Biochemist: The target is ClpS, the bacterial adapter protein of the ATP-dependent Clp protease: MGVSDTATRTQPRTQTRTPPQYKVLLLNDDYTPMDFVVEVLMRFFGKSELEAVRVMLEVHHAGVGVAGVYPFEIAETKVAQVTRAAQQAEYPLQCTLEPE

The starting binder is a nanobody: EVQLLESGGGEVQPGGSLRLSCAASGFTSGILSMSWYRQAPGKQREWVSVIIDGSYILYAESVKGRFTISRDNAKNTLYLQMSSLRAEDTAVYYCTSTTRTGTRKRDIREYWGQGTLVTVKP

Computed backbone of the complex, before any changes:
Amino acid sequence: MGVSDTATRTQPRTQTRTPPQYKVLLLNDDYTPMDFVVEVLMRFFGKSELEAVRVMLEVHHAGVGVAGVYPFEIAETKVAQVTRAAQQAEYPLQCTLEPE
Amino acid sequence: EVQLLESGGGEVQPGGSLRLSCAASGFTSGILSMSWYRQAPGKQREWVSVIIDGSYILYAESVKGRFTISRDNAKNTLYLQMSSLRAEDTAVYYCTSTTRTGTRKRDIREYWGQGTLVTVKP
Repeated sequence: MGVSDTATRTQPRTQTRTPPQYKVLLLNDDYTPMDFVVEVLMRFFGKSELEAVRVMLEVHHAGVGVAGVYPFEIAETKVAQVTRAAQQAEYPLQCTLEPE
Repeated sequence: EVQLLESGGGEVQPGGSLRLSCAASGFTSGILSMSWYRQAPGKQREWVSVIIDGSYILYAESVKGRFTISRDNAKNTLYLQMSSLRAEDTAVYYCTSTTRTGTRKRDIREYWGQGTLVTVKP
């Protein structure tokens, strides 16, 4: 049991390719307030207020915006966080992911 | 409150050029973005272009390379320079602003002009 941690550090990590990256997307709708979208971007995606407003306006005008780019498991977590927050606030904000 | 007044619409031949203007008045210091939308007869309104924070610009794919958005801060005026105009660009063009209206960071409202008609004729 104690010997495996040395072998594990050198073998499996050196053979692992960079994981595929996924865009987390926010979709525009006619009911979700702009300030809720700004809050989501700041809270779950670590955006500054300025960055969050910019992404929110991209979503608002262009219909879709990229909230962040992550490996799949992290991207899935972000989608779940946004979906839960939107459901709790009773907004129809949609969040999805796609390969970069 | 922000008031928006569009001008510069008219008739133009295919391949021609036209410049739209949108004069903003009222509480213009709170403007976060200004944008152009258009609505062709019988169609849904569509976004054309936006300028955010006076410097970050996005275009709809259908107008990239043909339209240029700009803003003159001294005159509080938004412009849309349209070139290589096509029949499908025929529409009423609307100016909009997204404006912070209070001391709260998140008091954001959208204001609309009345529109100006652009007609591209054969």

How does it sit on the target?

Structural biologist: All structures and binding effects here are computed predictions, not measurements. Numbering is sequential along each chain, with no antibody scheme.

The nanobody covers a helical surface. Its framework residues Tyr37 and Trp47, with Val50 in CDR2, surround target His61. Also in CDR2, Ile52, Tyr56 and Leu58 lie across target Arg54, Leu57 and Glu58. In CDR3, Thr98 meets target Leu57, Arg106 target Asp35, and Ile108 target Met34. Binder Arg100 and Lys105 form salt bridges with target Glu49, while binder Glu110 hydrogen-bonds to target His60.

Biochemist: What does the binder mutation Glu110Met do?

Structural biologist: This candidate ranks far lower than the starting design, which remains the running best. Methionine cannot reproduce glutamate's hydrogen bond to target His60, a possible cause, but no reliable pose emerges to check that against.

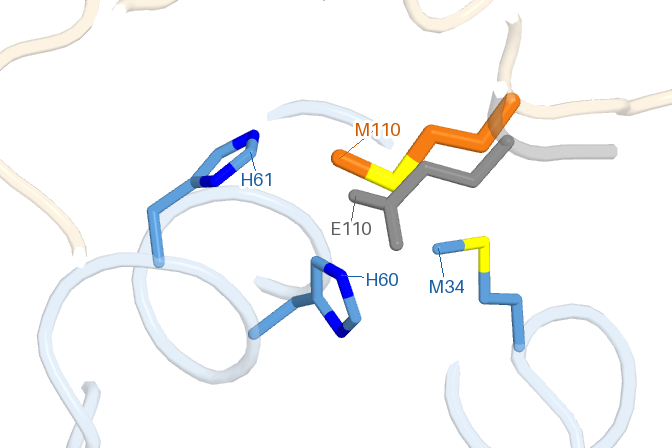
Glu110Met is shown with the old side chain in gray, the new one in orange, and target Met34, His60 and His61 in blue. Throughout, dashed lines are the polar contacts of just the one model drawn; the text goes by what most predictions agree on, which may be fewer bonds.

Biochemist: What about Thr98Val with Arg106Leu?

Structural biologist: The pair is computed to be favorable and becomes the running best. Val98 keeps the contact with target Leu57 and adds Met34, while Leu106 keeps target Asp35 and adds Val38. Binder Ser33 also reaches target Leu57, and binder Ser35 hydrogen-bonds to target His61. Nonpolar side chains seem to suit this hydrophobic patch, though this comparison cannot divide the credit.

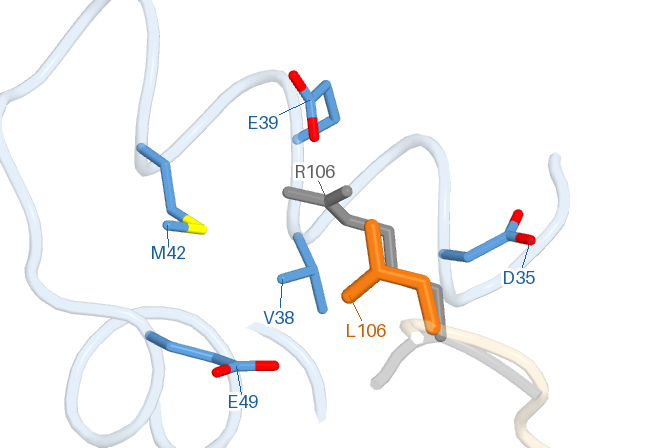
Arg106Leu is shown with target Asp35, Val38, Glu39, Met42 and Glu49.

Biochemist: And adding Ile108Leu and Glu110His?

Structural biologist: That ranks higher, so both carry forward. Leu108 rests against target Met34 as isoleucine did, and His110 keeps the hydrogen bond to target His60 with less packing. Binder Ser35 loses its hydrogen bond and binder Arg100 its salt bridge, so the contacts do not explain the gain.

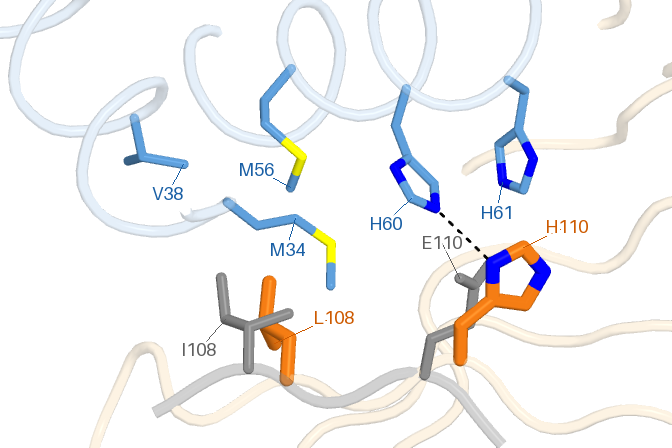
Glu110His and Ile108Leu appear beside target Met34, Val38, Met56, His60 and His61.

Biochemist: How does the reversal Val98Thr fare?

Structural biologist: It ranks much lower, and Val98 stays. Threonine still touches target Leu57 but loses Met34. Binder Leu108 also leaves that methionine and binder His110 loses its hydrogen bond, although other contacts form, including a salt bridge from binder Asp53 to target Arg54. Threonine is shaped like valine with a hydroxyl replacing a methyl, which suggests that polarity is the problem.

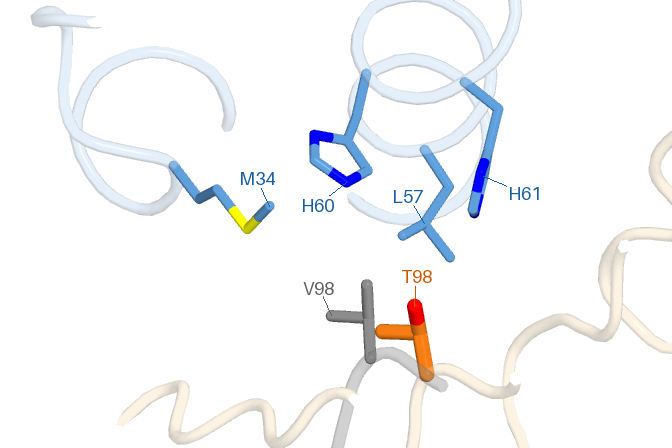
Val98Thr is shown among target Met34, Leu57, His60 and His61.

Biochemist: What happens with Asp53Leu, in CDR2?

Structural biologist: It is computed to be favorable, giving a new running best. Aspartate had no stable contact, whereas leucine lies against target Leu50 and Arg54. It probably benefits from covering the target's leucine and the hydrocarbon stretch of the arginine, since even a charged residue offers nonpolar surface.

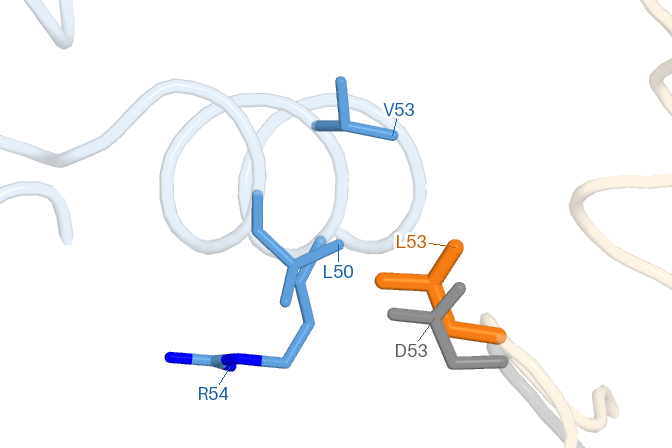
Asp53Leu appears with target Leu50, Val53 and Arg54.

Biochemist: And Leu53Tyr together with Val98Leu?

Structural biologist: This candidate ranks far lower. Tyr53 retains target Leu50 but loses Arg54, and Leu98 retains target Leu57 but loses Met34. The pose shifts, and despite some new contacts, binder Tyr37 and Ser33 lose their hydrogen bonds to target His61. Extra bulk at either position may displace the nanobody.

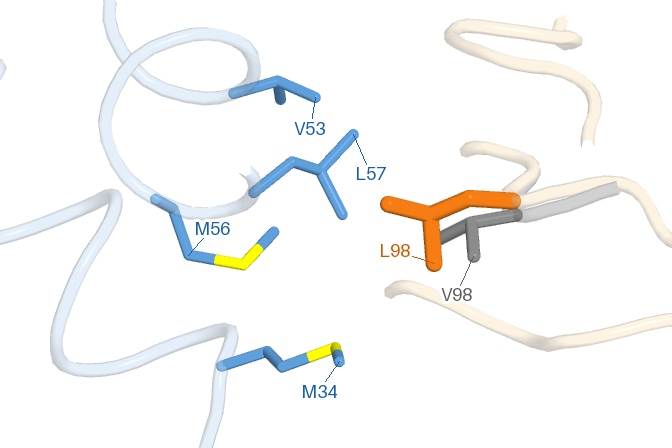
Val98Leu is shown near target Met34, Val53, Met56 and Leu57, with the old binder laid onto the new pose.

Biochemist: What about Ser33Val with Leu106Phe?

Structural biologist: The combination is computed to be strongly unfavorable, and its placement is uncertain. Valine lacks the hydroxyl that Ser33, in CDR1, can offer target His61, and phenylalanine needs more room than leucine beside target Asp35 and Val38. Either could contribute.

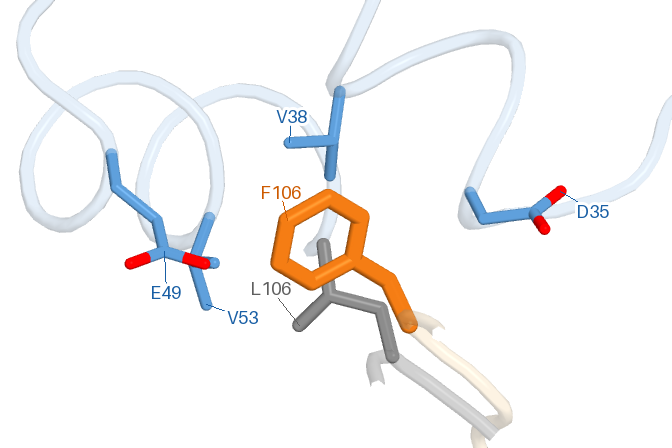
Leu106Phe is laid onto the earlier pose beside target Asp35, Val38, Glu49 and Val53.

Biochemist: What does Leu58Met do?

Structural biologist: It ranks about level, so Leu58 stays. Methionine lies against target Glu58 just as leucine does. Binder Tyr56 gains packing and a hydrogen bond with that glutamate, without a clear overall benefit.

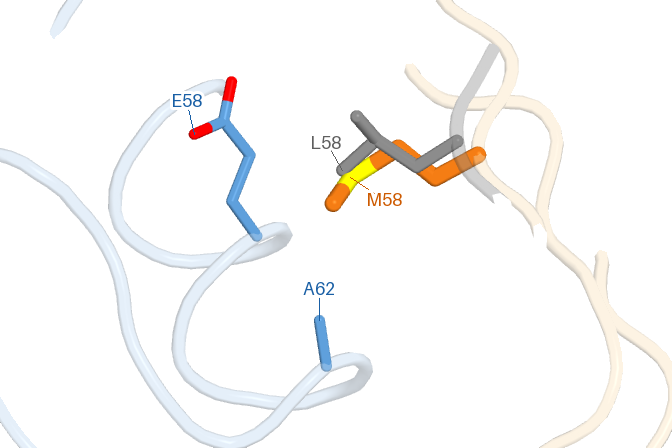
Leu58Met is shown next to target Glu58 and Ala62.

Biochemist: And Leu58Arg with Thr99Val?

Structural biologist: The pair is computed to be roughly neutral and is not kept. Arg58 trades packing for a salt bridge with target Glu58, while binder position 99 has no lasting contact in either form. An ion pair may barely repay the cost of taking its charges out of water.

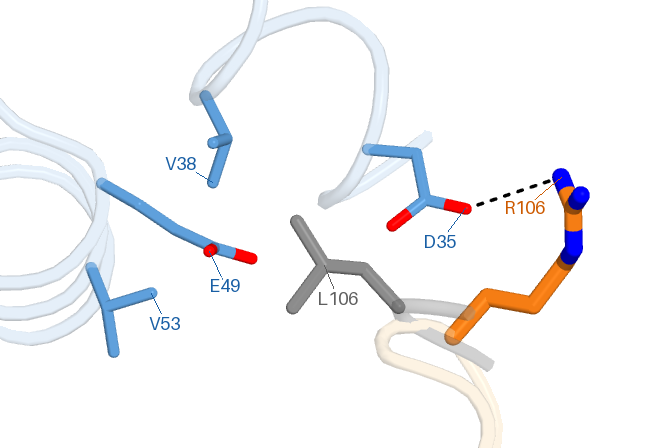
Leu58Arg appears alongside target Glu58 and Ala62.

Biochemist: How do Val98Thr and Leu106Arg fare together?

Structural biologist: Restoring these starting residues ranks much lower. Thr98 loses target Met34, Arg106 loses target Val38, and binder His110 no longer hydrogen-bonds to target His60. This fits a need for hydrophobic packing, but Val98Thr was already very costly alone, so the arginine's share is unknown.

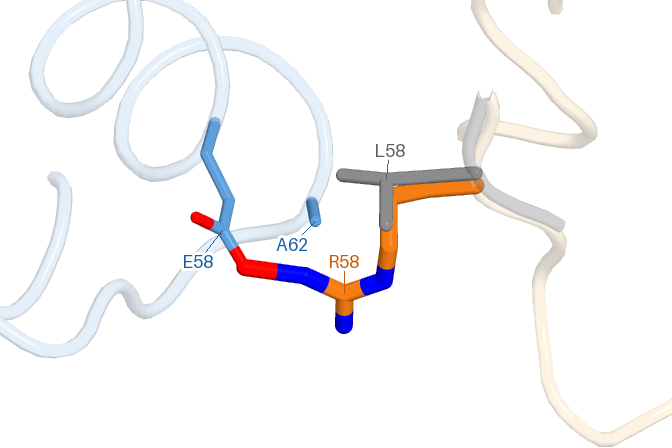
Leu106Arg is shown with target Asp35, Val38, Glu49 and Val53.

Biochemist: What about Ser35Asn and Leu106Ser?

Structural biologist: They are computed to be highly unfavorable, with no dependable pose. Binder Ser35 only grazes target His61, and the larger asparagine might crowd it. Serine at 106 would give up most of the surface that leucine presents to target Asp35 and Val38. Both explanations are tentative.

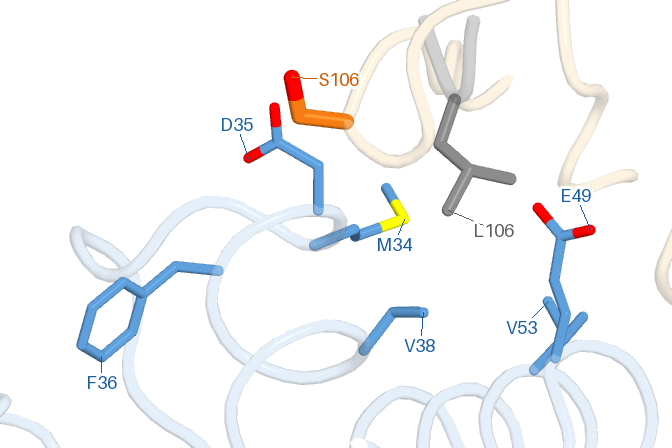
Leu106Ser is laid onto the earlier pose near target Met34, Asp35, Val38 and Val53.

Biochemist: And Tyr56Lys with Thr96Val?

Structural biologist: That candidate ranks far lower. Lys56 forms a salt bridge with target Glu58, but the tyrosine's packing against target Arg54 is gone. Binder position 96 loses its faint touch on target His61, and binder Val98 loses target Met34. The new charge pair apparently cannot offset these losses.

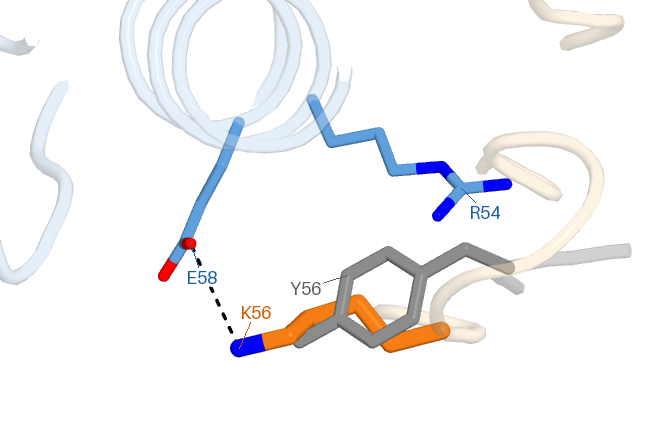
Tyr56Lys appears with target Arg54 and Glu58.

Biochemist: What comes of Leu53Gly with Leu106Phe?

Structural biologist: It ranks lower. Phe106 keeps target Asp35 and Val38 and extends to Met42, Glu49 and Val53, while binder Gly53 gives up target Leu50 and Arg54. The loss in CDR2 may outweigh the wider contact, or the ring may bring no benefit at all.

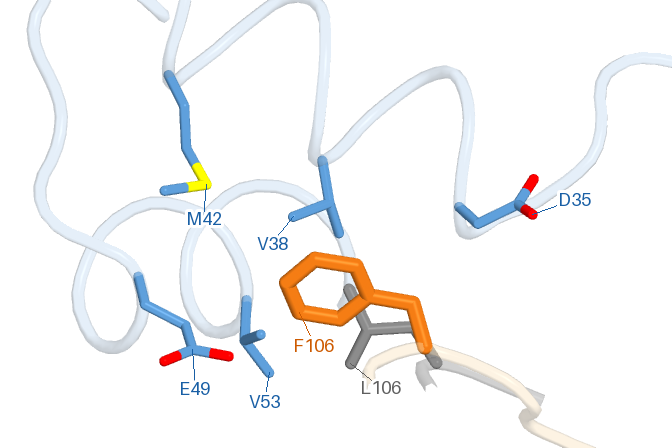
Leu106Phe is shown amid target Asp35, Val38, Met42, Glu49 and Val53.

Biochemist: How about Val50Asn and Tyr56Val?

Structural biologist: Together they are computed to be strongly unfavorable. The nanobody adopts a different pose, with Val56 against target Phe72 and Glu76, and Asn50 just brushing target Cys95. Disturbing the original packing against target His61 and Arg54 together probably undermines the earlier arrangement.

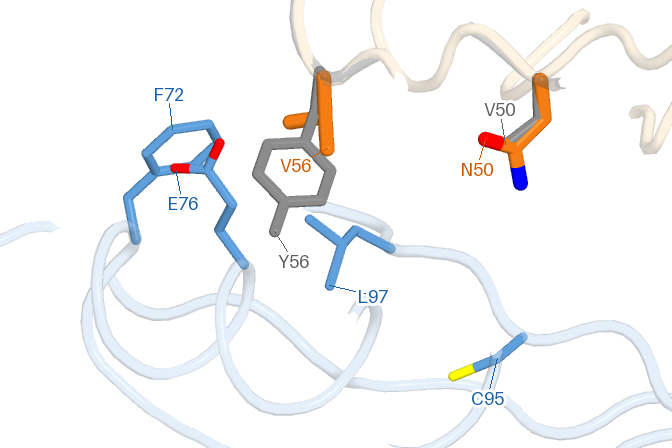
Tyr56Val and Val50Asn appear near target Phe72, Glu76, Cys95 and Leu97, with the old binder laid onto the new pose.

Biochemist: And Leu53Val with Leu58Ile?

Structural biologist: The candidate ranks much lower, conservative as both mutations are. Binder Val53 scarcely reaches target Leu50 and loses Arg54. Ile58 still meets target Glu58, but binder Ile52 no longer does. Valine's shorter reach is a plausible cause, though isoleucine's branching could also matter.

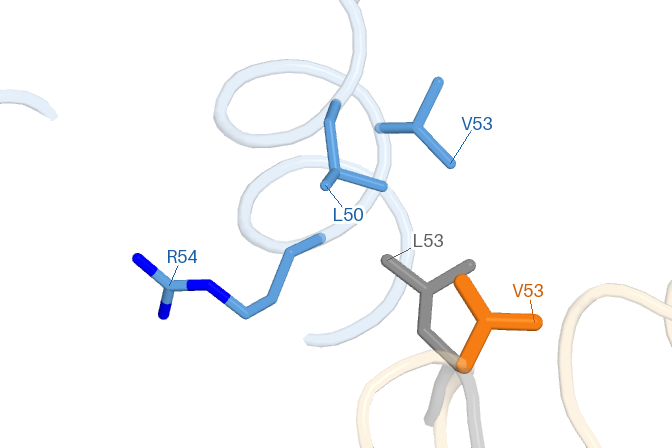
Leu53Val is shown facing target Leu50, Val53 and Arg54.

Biochemist: What does the reversal His110Glu do?

Structural biologist: The ranking is essentially unchanged, and His110 stays. Glutamate also hydrogen-bonds to target His60 and adds packing there. This hints that Ile108Leu mattered more in the earlier paired gain, although no candidate isolates it.

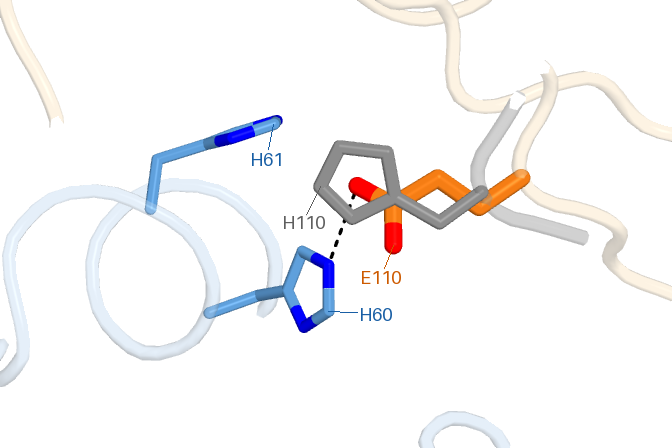
His110Glu appears beside target His60 and His61.

Biochemist: What about Ser33Leu with Leu58Asp?

Structural biologist: That pair is computed to be very unfavorable and yields no trustworthy pose. Leucine cannot supply serine's side-chain hydrogen bond to target His61, and aspartate would put a negative charge beside target Glu58. Crowding, repulsion or the missing bond could be responsible.

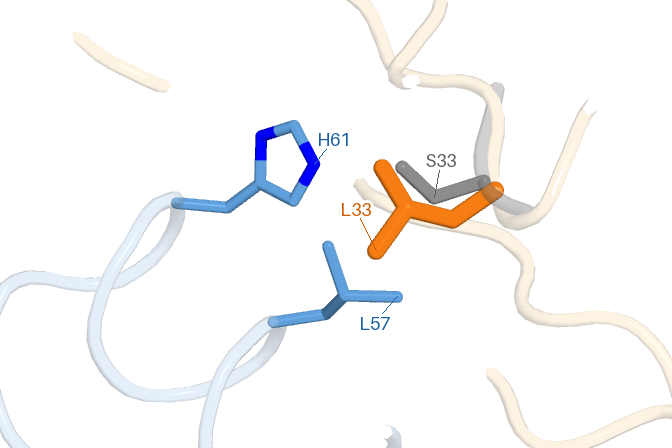
Ser33Leu is laid onto the earlier pose next to target Leu57 and His61.

Biochemist: And His110Tyr?

Structural biologist: It ranks far lower. Tyrosine still hydrogen-bonds to target His60 and also packs against it, so the contacts leave the drop unexplained. Taken with methionine, glutamate and histidine, it suggests that this position needs a polar group of limited size.

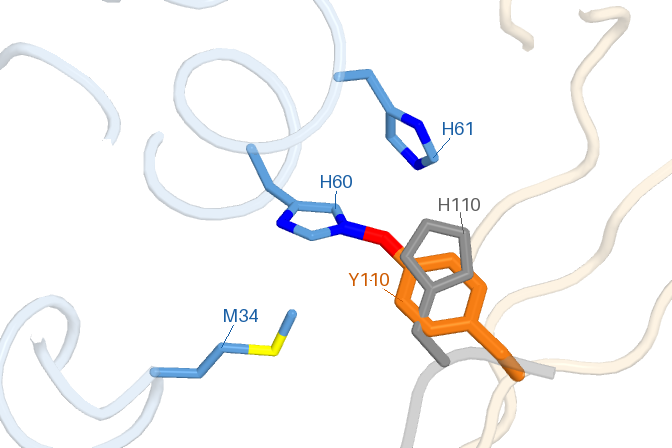
His110Tyr is shown with target Met34, His60 and His61.

Biochemist: Where does that leave the design?

Structural biologist: The overall best carries Asp53Leu, Thr98Val, Arg106Leu, Ile108Leu and Glu110His. It ranks far higher than the start, and its interface is predicted with confidence. Its sequence is: EVQLLESGGGEVQPGGSLRLSCAASGFTSGILSMSWYRQAPGKQREWVSVIILGSYILYAESVKGRFTISRDNAKNTLYLQMSSLRAEDTAVYYCTSVTRTGTRKLDLRHYWGQGTLVTVKP

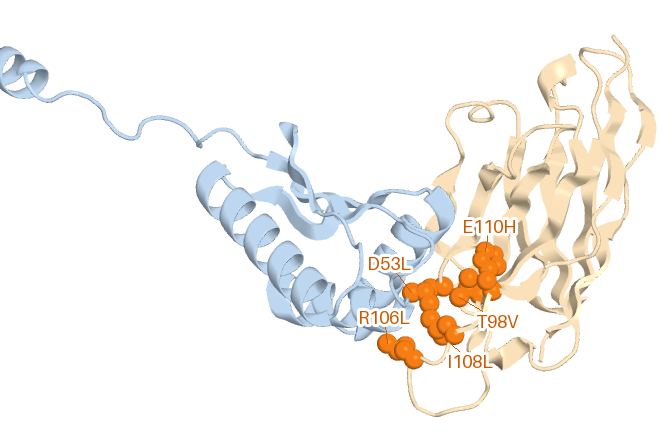
The final complex has the target in pale blue and the binder in pale orange, with side chains that differ from the start as orange spheres.

Biochemist: What does this target want from a binder?

Structural biologist: The predictions favor closely fitted nonpolar side chains. The clearest cases are binder Val98 against target Met34 and Leu57, and binder Leu53 against target Leu50 and Arg54. Binder Leu106 and Leu108 extend that packing over target Val38 and Met34, though their support comes from paired mutations.

They also favor keeping target His61 enclosed, with hydrogen bonds from binder Ser33 and Tyr37 and packing from Trp47 and Val50, while binder Ile52 and Tyr56 cover target Arg54. At binder position 110, histidine or glutamate suits target His60. Binder position 58 accepts leucine, methionine and apparently arginine.

They disfavor threonine at binder position 98 and methionine or tyrosine at 110. Paired mutations also caution against enlarging binder residues 33, 35 or 98, resizing Leu53, or replacing Val50 and Tyr56. No candidate that gains a salt bridge ranks higher, so predicted binding here seems to depend more on fit than on added charge pairs.